# Design review: an antibody Fv against the palB MIT domain

The target is the MIT domain of the calpain-like protease palB from Emericella nidulans.

Target sequence: MSRTSSAPSQKSLISRALKAERDVITASSQSQALDAAIDAAEHYMKALALTSSSKDRNVLDAKCKEWLTRAEKIKGSEDWRSVA

Starting Fv, with the heavy chain (HC) and light chain (LC) each numbered sequentially: VH: EVQLVQSGAEVKKPGSSVKVSCKASGYNFLLYDIHWVRQAPGQGLEWIGEIPVFLDKINYNQKFKDRATLTVDKSTSTAYMELSSLRSEDTAVYYCARGMPHRRGSYHFDIWGQGTLVTVSS VL: DIQMTQSPSSVSASVGDRVTITCKASQGISYFLAWYQQKPGKSPKLLIYAADNLASGVPSRFSDSGSGTDFTLTISSLQPEDFATYFCQQNRRTPYTFGGGTKVEIK

Modelled complex:
């Protein structure tokens, strides 16, 4: 039985992650920046789950770690704009 | 349905160790953090630490850093908390809880395990 | 560490009463505040997260006001199922810390 095509593709998930990265830059509040940073990481993690190439997996793994780390910095910073 | 199911109650002697398990089901284990919280009888809640499952970057309450070890087994979707050098004041119900890092209010504990009573007595 | 001071430690109230519980952080915590309800022998249950967001399935009689350091949980019309202990929690900075709890009892 073939799968449905309604699930997001790896390319679509990466596109969503890149949009979320831009949303961090344009955020007007700490909550908005934090949510966008977490969204970026989530989309990269989902893309990683669909990726078999070791090179591509390494790139996506690094992106996941980067954006989770940025989210923690945004959460803990008194001047969240300087770390976003 | 999202669940965290913990291992059964334990009775321990002072100086020993305990390892409590927390099995997750009904959600993507890699996308959420696992937190450990304890509650001594009749007392309030005390945060022990967190393990972001994907990053494997453990954050401990400094109070427990030398005695607590948090681990995960991604293949079985199970988190573990080990507490060593047990004392009578470690008698408590130990909870695991899911942290919500990807929604508004990130890091709140939306799903809790049923709790594991650990009794430390000589 | 950020200390969370919760008051009162207990309140005796009747069904239909308005109940308020205060929570004060020793440092600014922005909106990183949650409220939990706990009934005897049960796990805590999330009521409110990010200071003013009701968790799924939580009735609208529960609300929070405040920001920064001073927060107030309000139960606008107490129901029989609301008799429990309530905890605030800051989750801005580790260690995440809880208030001492407020037991809401039947008068």
């Amino acid at each position: 039985m073939s799968r449905t095509s309604s699930a997001p593709s790896q390319k679509s998930l990466i596109s969503r992650a890149l949009k979320a990265e831009r949303d961090v830059i344009t955020a007007s509040s700490q909550s908005q920046a934090l949510d966008a940073a977490i969204d970026a990481a989530e989309h990269y993690m989902k893309a990683l789950a669909l990726t078999s190439s070791s090179k591509d997996r390494n790139v996506l793994d690094a992106k996941c770690k980067e954006w989770l780390t940025r989210a923690e910095k945004i959460k803990g910073s008194e001047d969240w704009r300087s770390v976003a | 349905e999202v669940q965290l199911v913990q291992s059964g109650a334990e009775v321990k002697k002072p100086g020993s160790s305990v390892k409590v398990s927390c099995k997750a089901s009904g959600y993507n284990f890699l996308l959420y953090d696992i937190h450990w919280v304890r509650q001594a009888p009749g007392q309030g809640l005390e945060w022990i630490g967190e393990i972001p499952v994907f990053l494997d970057k453990i954050n401990y309450n400094q109070k427990f850093k030398d005695r607590a070890t948090l681990t995960v087994d991604k293949s079985t979707s199970t988190a573990y908390m080990e507490l060593s050098s047990l004392r009578s004041e470690d008698t408590a119900v130990y909870y695991c809880a899911r942290g919500m890092p990807h929604r508004r209010g990130s890091y709140h504990f939306d799903i809790w395990g049923q709790g594991t009573l650990v009794t430390v007595s000589s | 560490d950020i200390q969370m001071t919760q008051s009162p430690s207990s309140v005796s109230a009747s069904v239909g009463d308005r109940v308020t519980i205060t929570c004060k952080a020793s440092q600014g915590i922005s909106y990183f505040l949650a409220w939990y309800q706990q009934k005897p022998g049960k796990s805590p249950k999330l009521l409110i997260y990010a200071a003013d967001n009701l968790a799924s399935g939580v009735p609208s009689r529960f609300s929070d006001s405040g920001s920064g350091t001073d927060f107030t949980l309000t139960i606008s019309s107490l129901q029989p199922e609301d008799f429990a202990t309530y905890f605030c929690q800051q989750n801005r900075r580790t260690p995440y810390t809880f208030g001492g709890g407020t037991k809401v009892e039947i008068k």

Every structure and outcome here comes from computation, and none from measurement.

## 1. LC F32D + N91Y + R93S

With LC F32D + N91Y + R93S introduced, predicted affinity for the target falls. The variant trades an aromatic ring in CDR-L1 for an acid, and in CDR-L3 it adds a ring and removes a positive charge. Neither it nor the starting design can be placed reliably on the target, so contacts cannot explain the loss. The starting design stays.

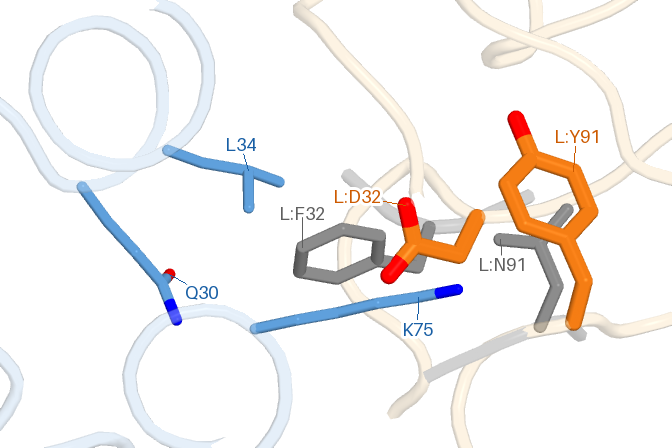
LC F32D + N91Y near target Q30, L34 and K75, with old side chains in gray, new ones in orange and target residues in blue. Here and below, any dashes link polar atoms that lie close in one sampled model; the text counts only contacts that most of the models share.

## 2. HC H102Q

HC H102Q appears to have little effect on predicted binding. Glutamine replaces a CDR-H3 histidine with another polar side chain of similar reach, and the binding mode remains uncertain. The mutation is not kept.

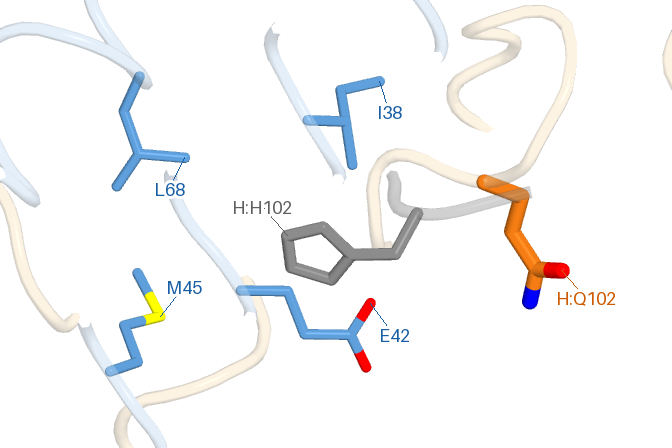
HC H102Q with target I38, E42, M45 and L68.

## 3. HC R104G

With HC R104G in place, the binder is predicted to underperform the starting design. Glycine removes a long, charged side chain from CDR-H3 and frees the backbone. A looser loop may be costlier to order on binding, but there is no dependable pose to check this against. Arginine stays.

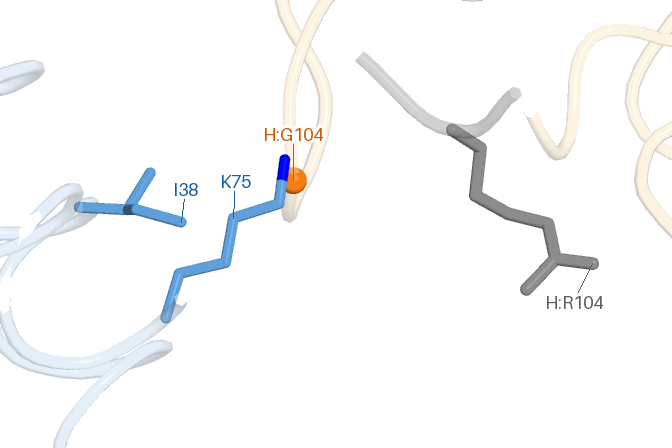
HC R104G with target I38 and K75, the old binder superimposed on the new pose.

## 4. HC R104L

HC R104L is worth a look, because it hardly moves predicted binding despite removing a charge. The pose is still unresolved, but the tie suggests that the charge matters little at this stage, and that glycine's loss has another cause. The starting design remains the best design so far.

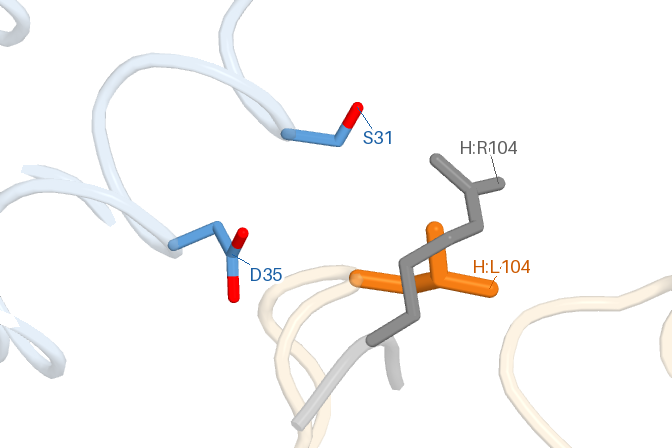
HC R104L with target S31 and D35.

## 5. HC R104N

The HC R104N mutation compromises predicted affinity and is dropped. Asparagine is close to leucine in size but polar, so simply having a side chain here does not seem sufficient. Again, no trustworthy contacts are available.

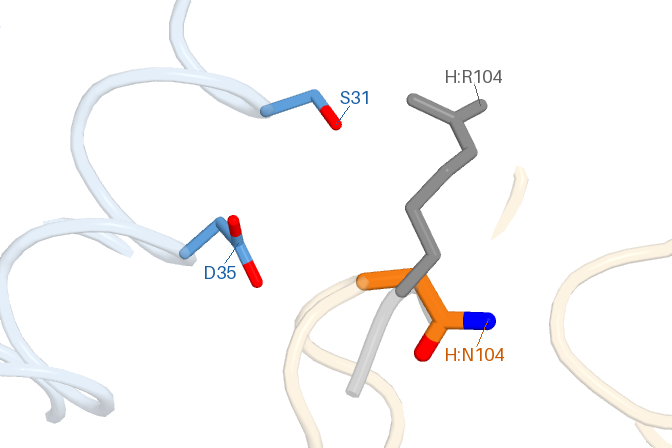
HC R104N beside target S31 and D35.

## 6. HC R104V

With HC R104V introduced, predicted affinity holds steady. Valine, leucine and the stem of arginine all offer an aliphatic surface that glycine and asparagine lack. This may be what the position prefers, although without a settled pose it remains an inference. Arginine is retained.

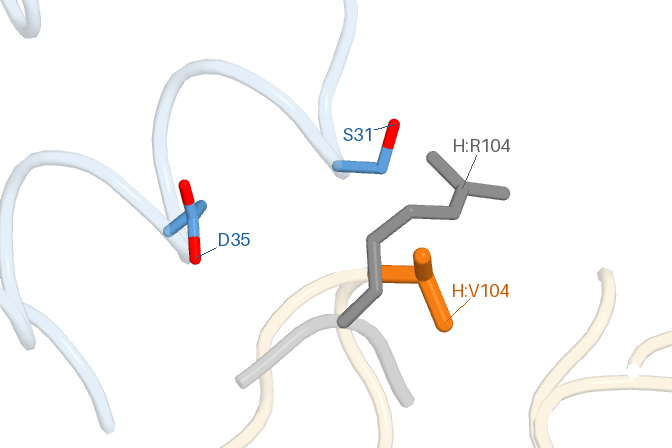
HC R104V near target S31 and D35.

## 7. HC L55I + HC R104G + LC F32Y

HC L55I + HC R104G + LC F32Y appears to impair modelled binding. Conservative changes in CDR-H2 and CDR-L1 accompany the glycine that is unfavorable alone in variant 3. That makes glycine a plausible cause, but the pose is uncertain and the other mutations cannot be judged separately. The set is discarded.

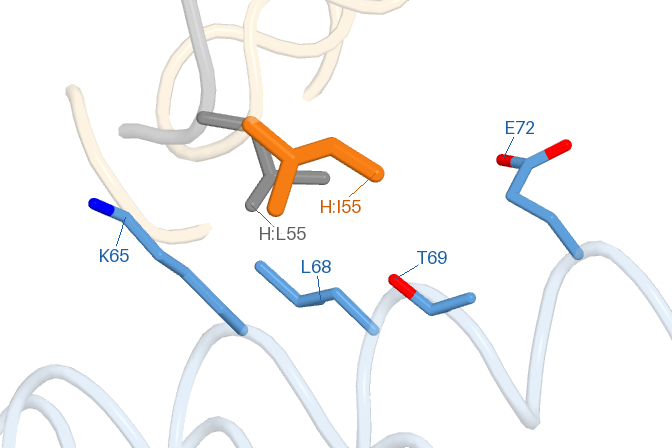
HC L55I with target K65, L68, T69 and E72.

## 8. HC P101L

With HC P101L in place, the binder is predicted to outperform the starting design, and a credible pose emerges for the first time. The new CDR-H3 leucine rests against target I38, A71, E72 and K75, spanning two helices.

Isoleucine, alanine and the aliphatic stems of the charged residues form a nonpolar patch that suits leucine. Removing proline also relaxes a backbone constraint, so the gain could reflect loop shape as well as packing. This variant becomes the best design so far.

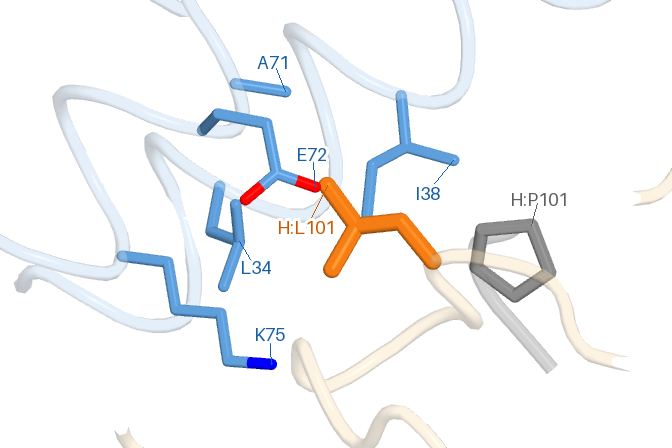
HC P101L among target L34, I38, A71, E72 and K75.

## 9. HC P52K + L55I + S106I

HC P52K + L55I + S106I merits a look, because it slightly improves predicted binding. In CDR-H2, HC P52 has no consistent partner, whereas the lysine lies against target E72 and forms a salt bridge with it. HC I55 covers target K65 and L68 just as leucine does, and HC 106 in CDR-H3 makes no lasting contact in either form.

Elsewhere, HC R103 loses its salt bridge to target D35, and HC G105 its backbone hydrogen bond to target K75. The new charge pair may narrowly outweigh these losses, though its effect is not isolated. All three mutations are carried forward.

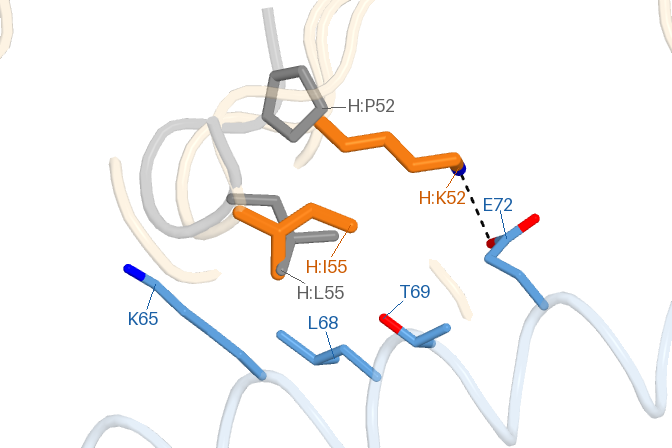
HC P52K + L55I with target K65, L68, T69 and E72.

## 10. HC F54Y + LC S30D

The HC F54Y + LC S30D mutations boost predicted affinity. In CDR-H2, tyrosine keeps phenylalanine's packing against target C64, K65 and L68, gives up target M45 and L48, and adds a hydrogen bond to target D61. A ring tipped with a hydroxyl suits a nonpolar surface with an acid at its edge.

In CDR-L1, LC S30 hydrogen-bonds to target Q30, while the aspartate has no stable contact. LC R92 picks up target Q30 and releases the backbone of target S77. HC R103 gains packing against target D39, and HC R104 loses its backbone hydrogen bond to target D35. Tyrosine offers the more direct explanation, but the credit belongs to the pair, and both are kept.

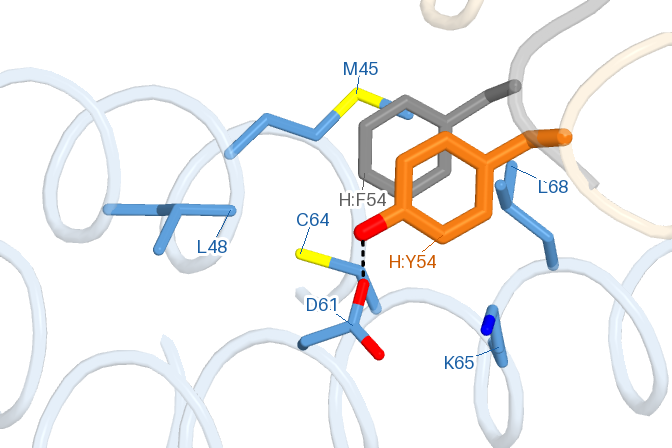
HC F54Y with target M45, L48, D61, C64, K65 and L68.

## 11. HC V53R + LC N91S

With HC V53R + LC N91S introduced, computed affinity is essentially unchanged. Neither valine nor arginine at HC 53 engages the target consistently. LC 91 hydrogen-bonds to target K75 through its own backbone, which serine can do as well as asparagine.

Gains elsewhere, including a salt bridge from HC R104 to target D35, come with lost packing of HC L101 on target I38 and HC R103 on target D39. These may cancel out. Neither mutation is adopted.

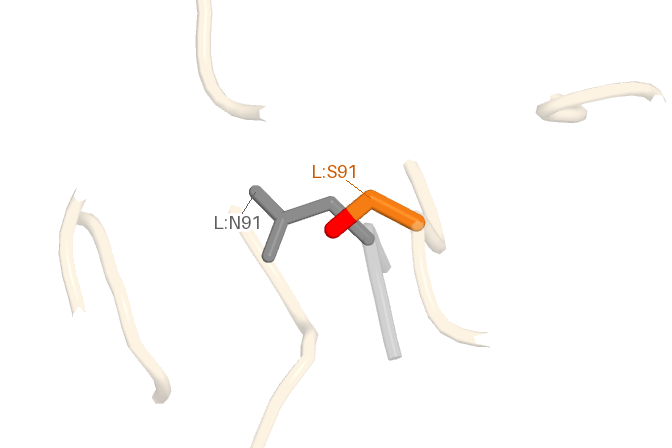
LC N91S, with no target residue near enough to draw.

## 12. HC I55L

HC I55L appears to make little difference to predicted binding. The restored leucine touches the same target residues, K65 and L68, so this patch seems to accept either branched hydrophobe. The tie also hints that HC L55I contributes little to variant 9. Isoleucine stays.

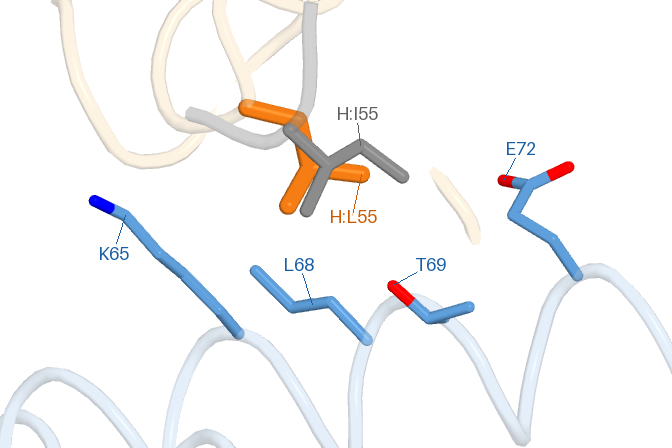
HC I55L beside target K65, L68, T69 and E72.

## 13. HC Y54V

With HC Y54V in place, the binder is predicted to underperform the best design so far. Valine touches target M45 and C64, but loses the hydrogen bond to target D61 and the packing against target K65 and L68. It has no hydroxyl and is probably too short to cover the surface under the ring.

HC K52 also loses packing against target E72, among other shifts, and new backbone hydrogen bonds from CDR-H3 apparently do not compensate. Tyrosine is retained.

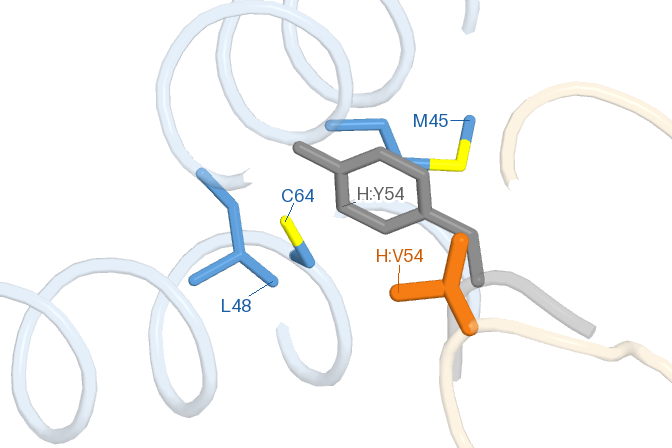
HC Y54V with target M45, L48 and C64, the old binder superimposed on the new pose.

## 14. LC N91D

LC N91D is worth noting, because it leaves predicted binding about where it is. An acid near target K75 might be expected to form a salt bridge, yet the model shows only the same backbone hydrogen bond. Asparagine, serine and aspartate all preserve that bond, suggesting that the choice among these small polar residues matters little. The mutation is not kept.

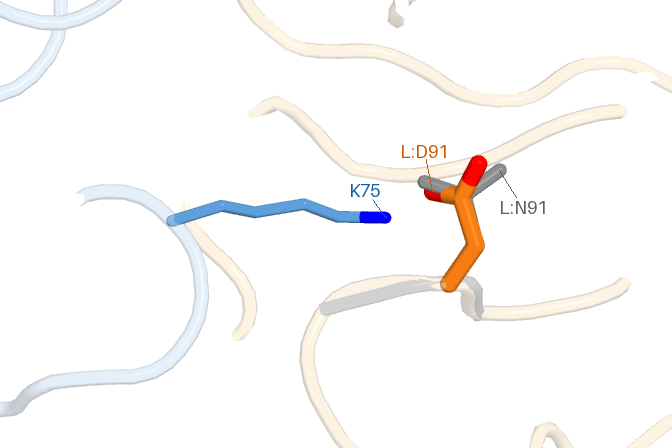
LC N91D with target K75, the old binder overlaid on the new pose.

## 15. HC L30S

The HC L30S mutation raises predicted affinity. Neither residue at this CDR-H1 position makes a persistent target contact, so direct contacts do not explain the gain. Elsewhere, HC R104 regains its backbone hydrogen bond to target D35, while LC F32 leaves target L34 and LC Y96 loses a hydrogen bond to target K75. An indirect effect on loop shape or orientation is possible. This variant becomes the best design so far.

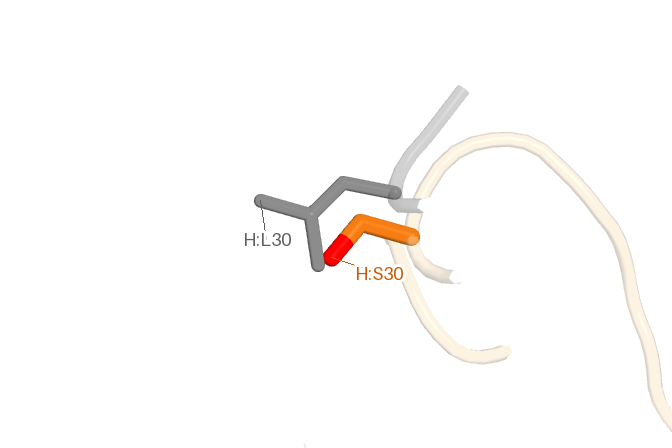
HC L30S, with no target residue close enough to show.

## 16. LC D52G

With LC D52G introduced, predicted affinity drops. This CDR-L2 position has no stable target contact before or after, but the CDR-H3 contacts shift. HC L101 picks up target E42 and M45, and the HC R103 backbone bonds to target E42. Meanwhile, the HC R103 salt bridge to target D39 and the HC R104 backbone bond to target D35 disappear. The aspartate may help position CDR-H3 indirectly, and it stays.

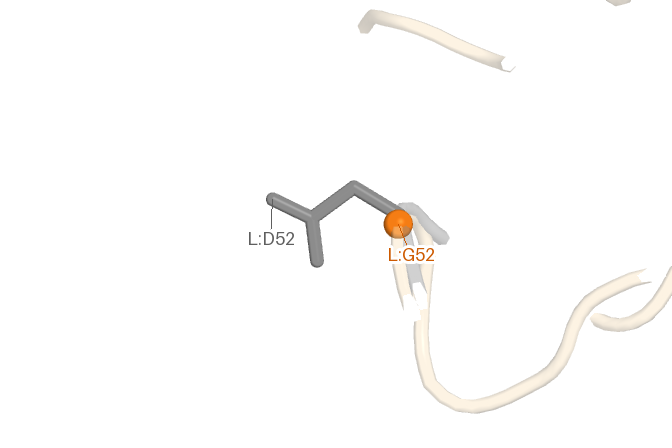
LC D52G, the old binder overlaid on the new pose, with no target residue near enough to draw.

## 17. HC D56L

HC D56L appears to weaken modelled binding. Neither side chain holds a target contact, but the position adjoins HC Y54 and I55, and losing aspartate could alter their loop. HC L101 trades target I38 for target L68, and LC R92 releases the backbone of target K75. New contacts from HC R104 to target D35 and HC Y107 to target E72 do not seem to make up for this. The mutation is dropped.

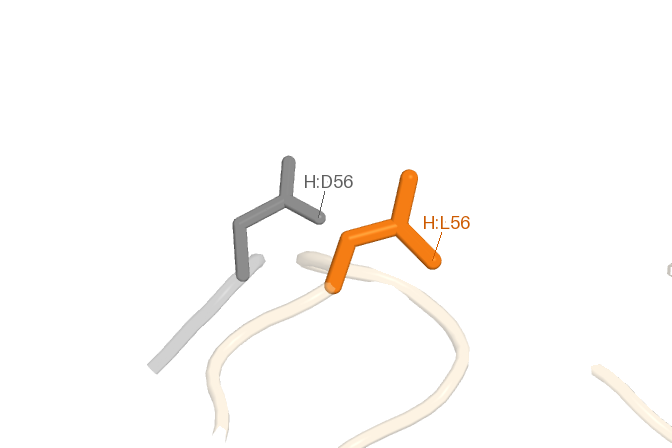
HC D56L, with no target residue close enough to show.

## 18. HC Y54N + R104Y

With HC Y54N + R104Y in place, the binder is predicted to fall far below the best design so far, and it no longer has a reliable pose. Asparagine removes the ring that covers target C64, K65 and L68, along with the hydroxyl that reaches target D61. Tyrosine adds a bulky ring at HC 104, whose backbone otherwise bonds to target D35.

Variant 13 makes the loss of HC Y54 a likely contributor, but the two effects cannot be separated. Neither mutation is kept.

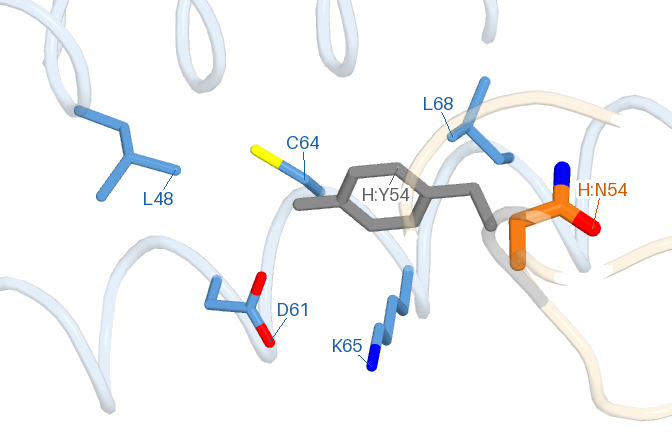
HC Y54N with target L48, D61, C64, K65 and L68.

## The resulting design

The best design overall is variant 15, which carries HC L30S + P52K + F54Y + L55I + P101L + S106I and LC S30D. It is predicted to bind far better than the starting design, with moderate confidence in the modelled interface.

Final sequence: VH: EVQLVQSGAEVKKPGSSVKVSCKASGYNFSLYDIHWVRQAPGQGLEWIGEIKVYIDKINYNQKFKDRATLTVDKSTSTAYMELSSLRSEDTAVYYCARGMLHRRGIYHFDIWGQGTLVTVSS VL: DIQMTQSPSSVSASVGDRVTITCKASQGIDYFLAWYQQKPGKSPKLLIYAADNLASGVPSRFSDSGSGTDFTLTISSLQPEDFATYFCQQNRRTPYTFGGGTKVEIK

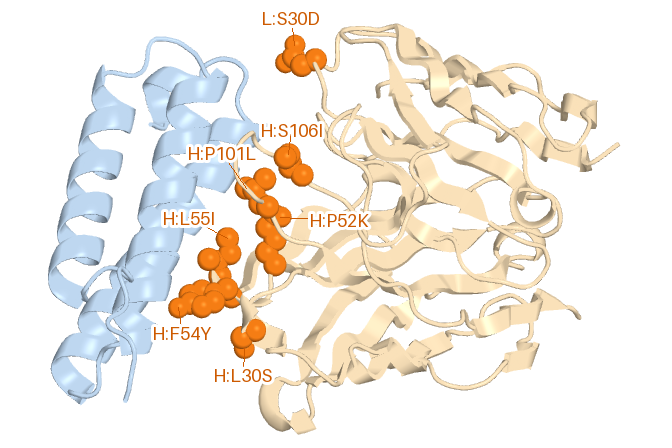
The whole final complex, with the target in pale blue, the binder in pale orange and side chains that differ from the start as orange spheres.

## What this target wants

The predictions favor nonpolar packing along the target's helices. Leucine at HC 101, against target I38, A71, E72 and K75, has the clearest support from a single mutation. HC 54 favors tyrosine, which covers target C64, K65 and L68 while bonding to target D61. HC 55 takes either isoleucine or leucine.

Around this packing, the favored design matches the target's acids with basic side chains: HC K52 with target E72, HC R103 with target D35 and D39, and LC R93 with target E78. None of these pairings is tested alone. LC R92 hydrogen-bonds to target Q30 and the backbone of target K75, and a small polar residue suffices at LC 91. HC D33 sits near the like-charged target E72, a possible liability that remains untested.

The predictions argue against proline at HC 101, a small residue at HC 54 and, at least in the starting background, glycine or asparagine at HC 104. Positions without direct contacts also matter: the models prefer serine to leucine at HC 30, aspartate to leucine at HC 56, and aspartate to glycine at LC 52.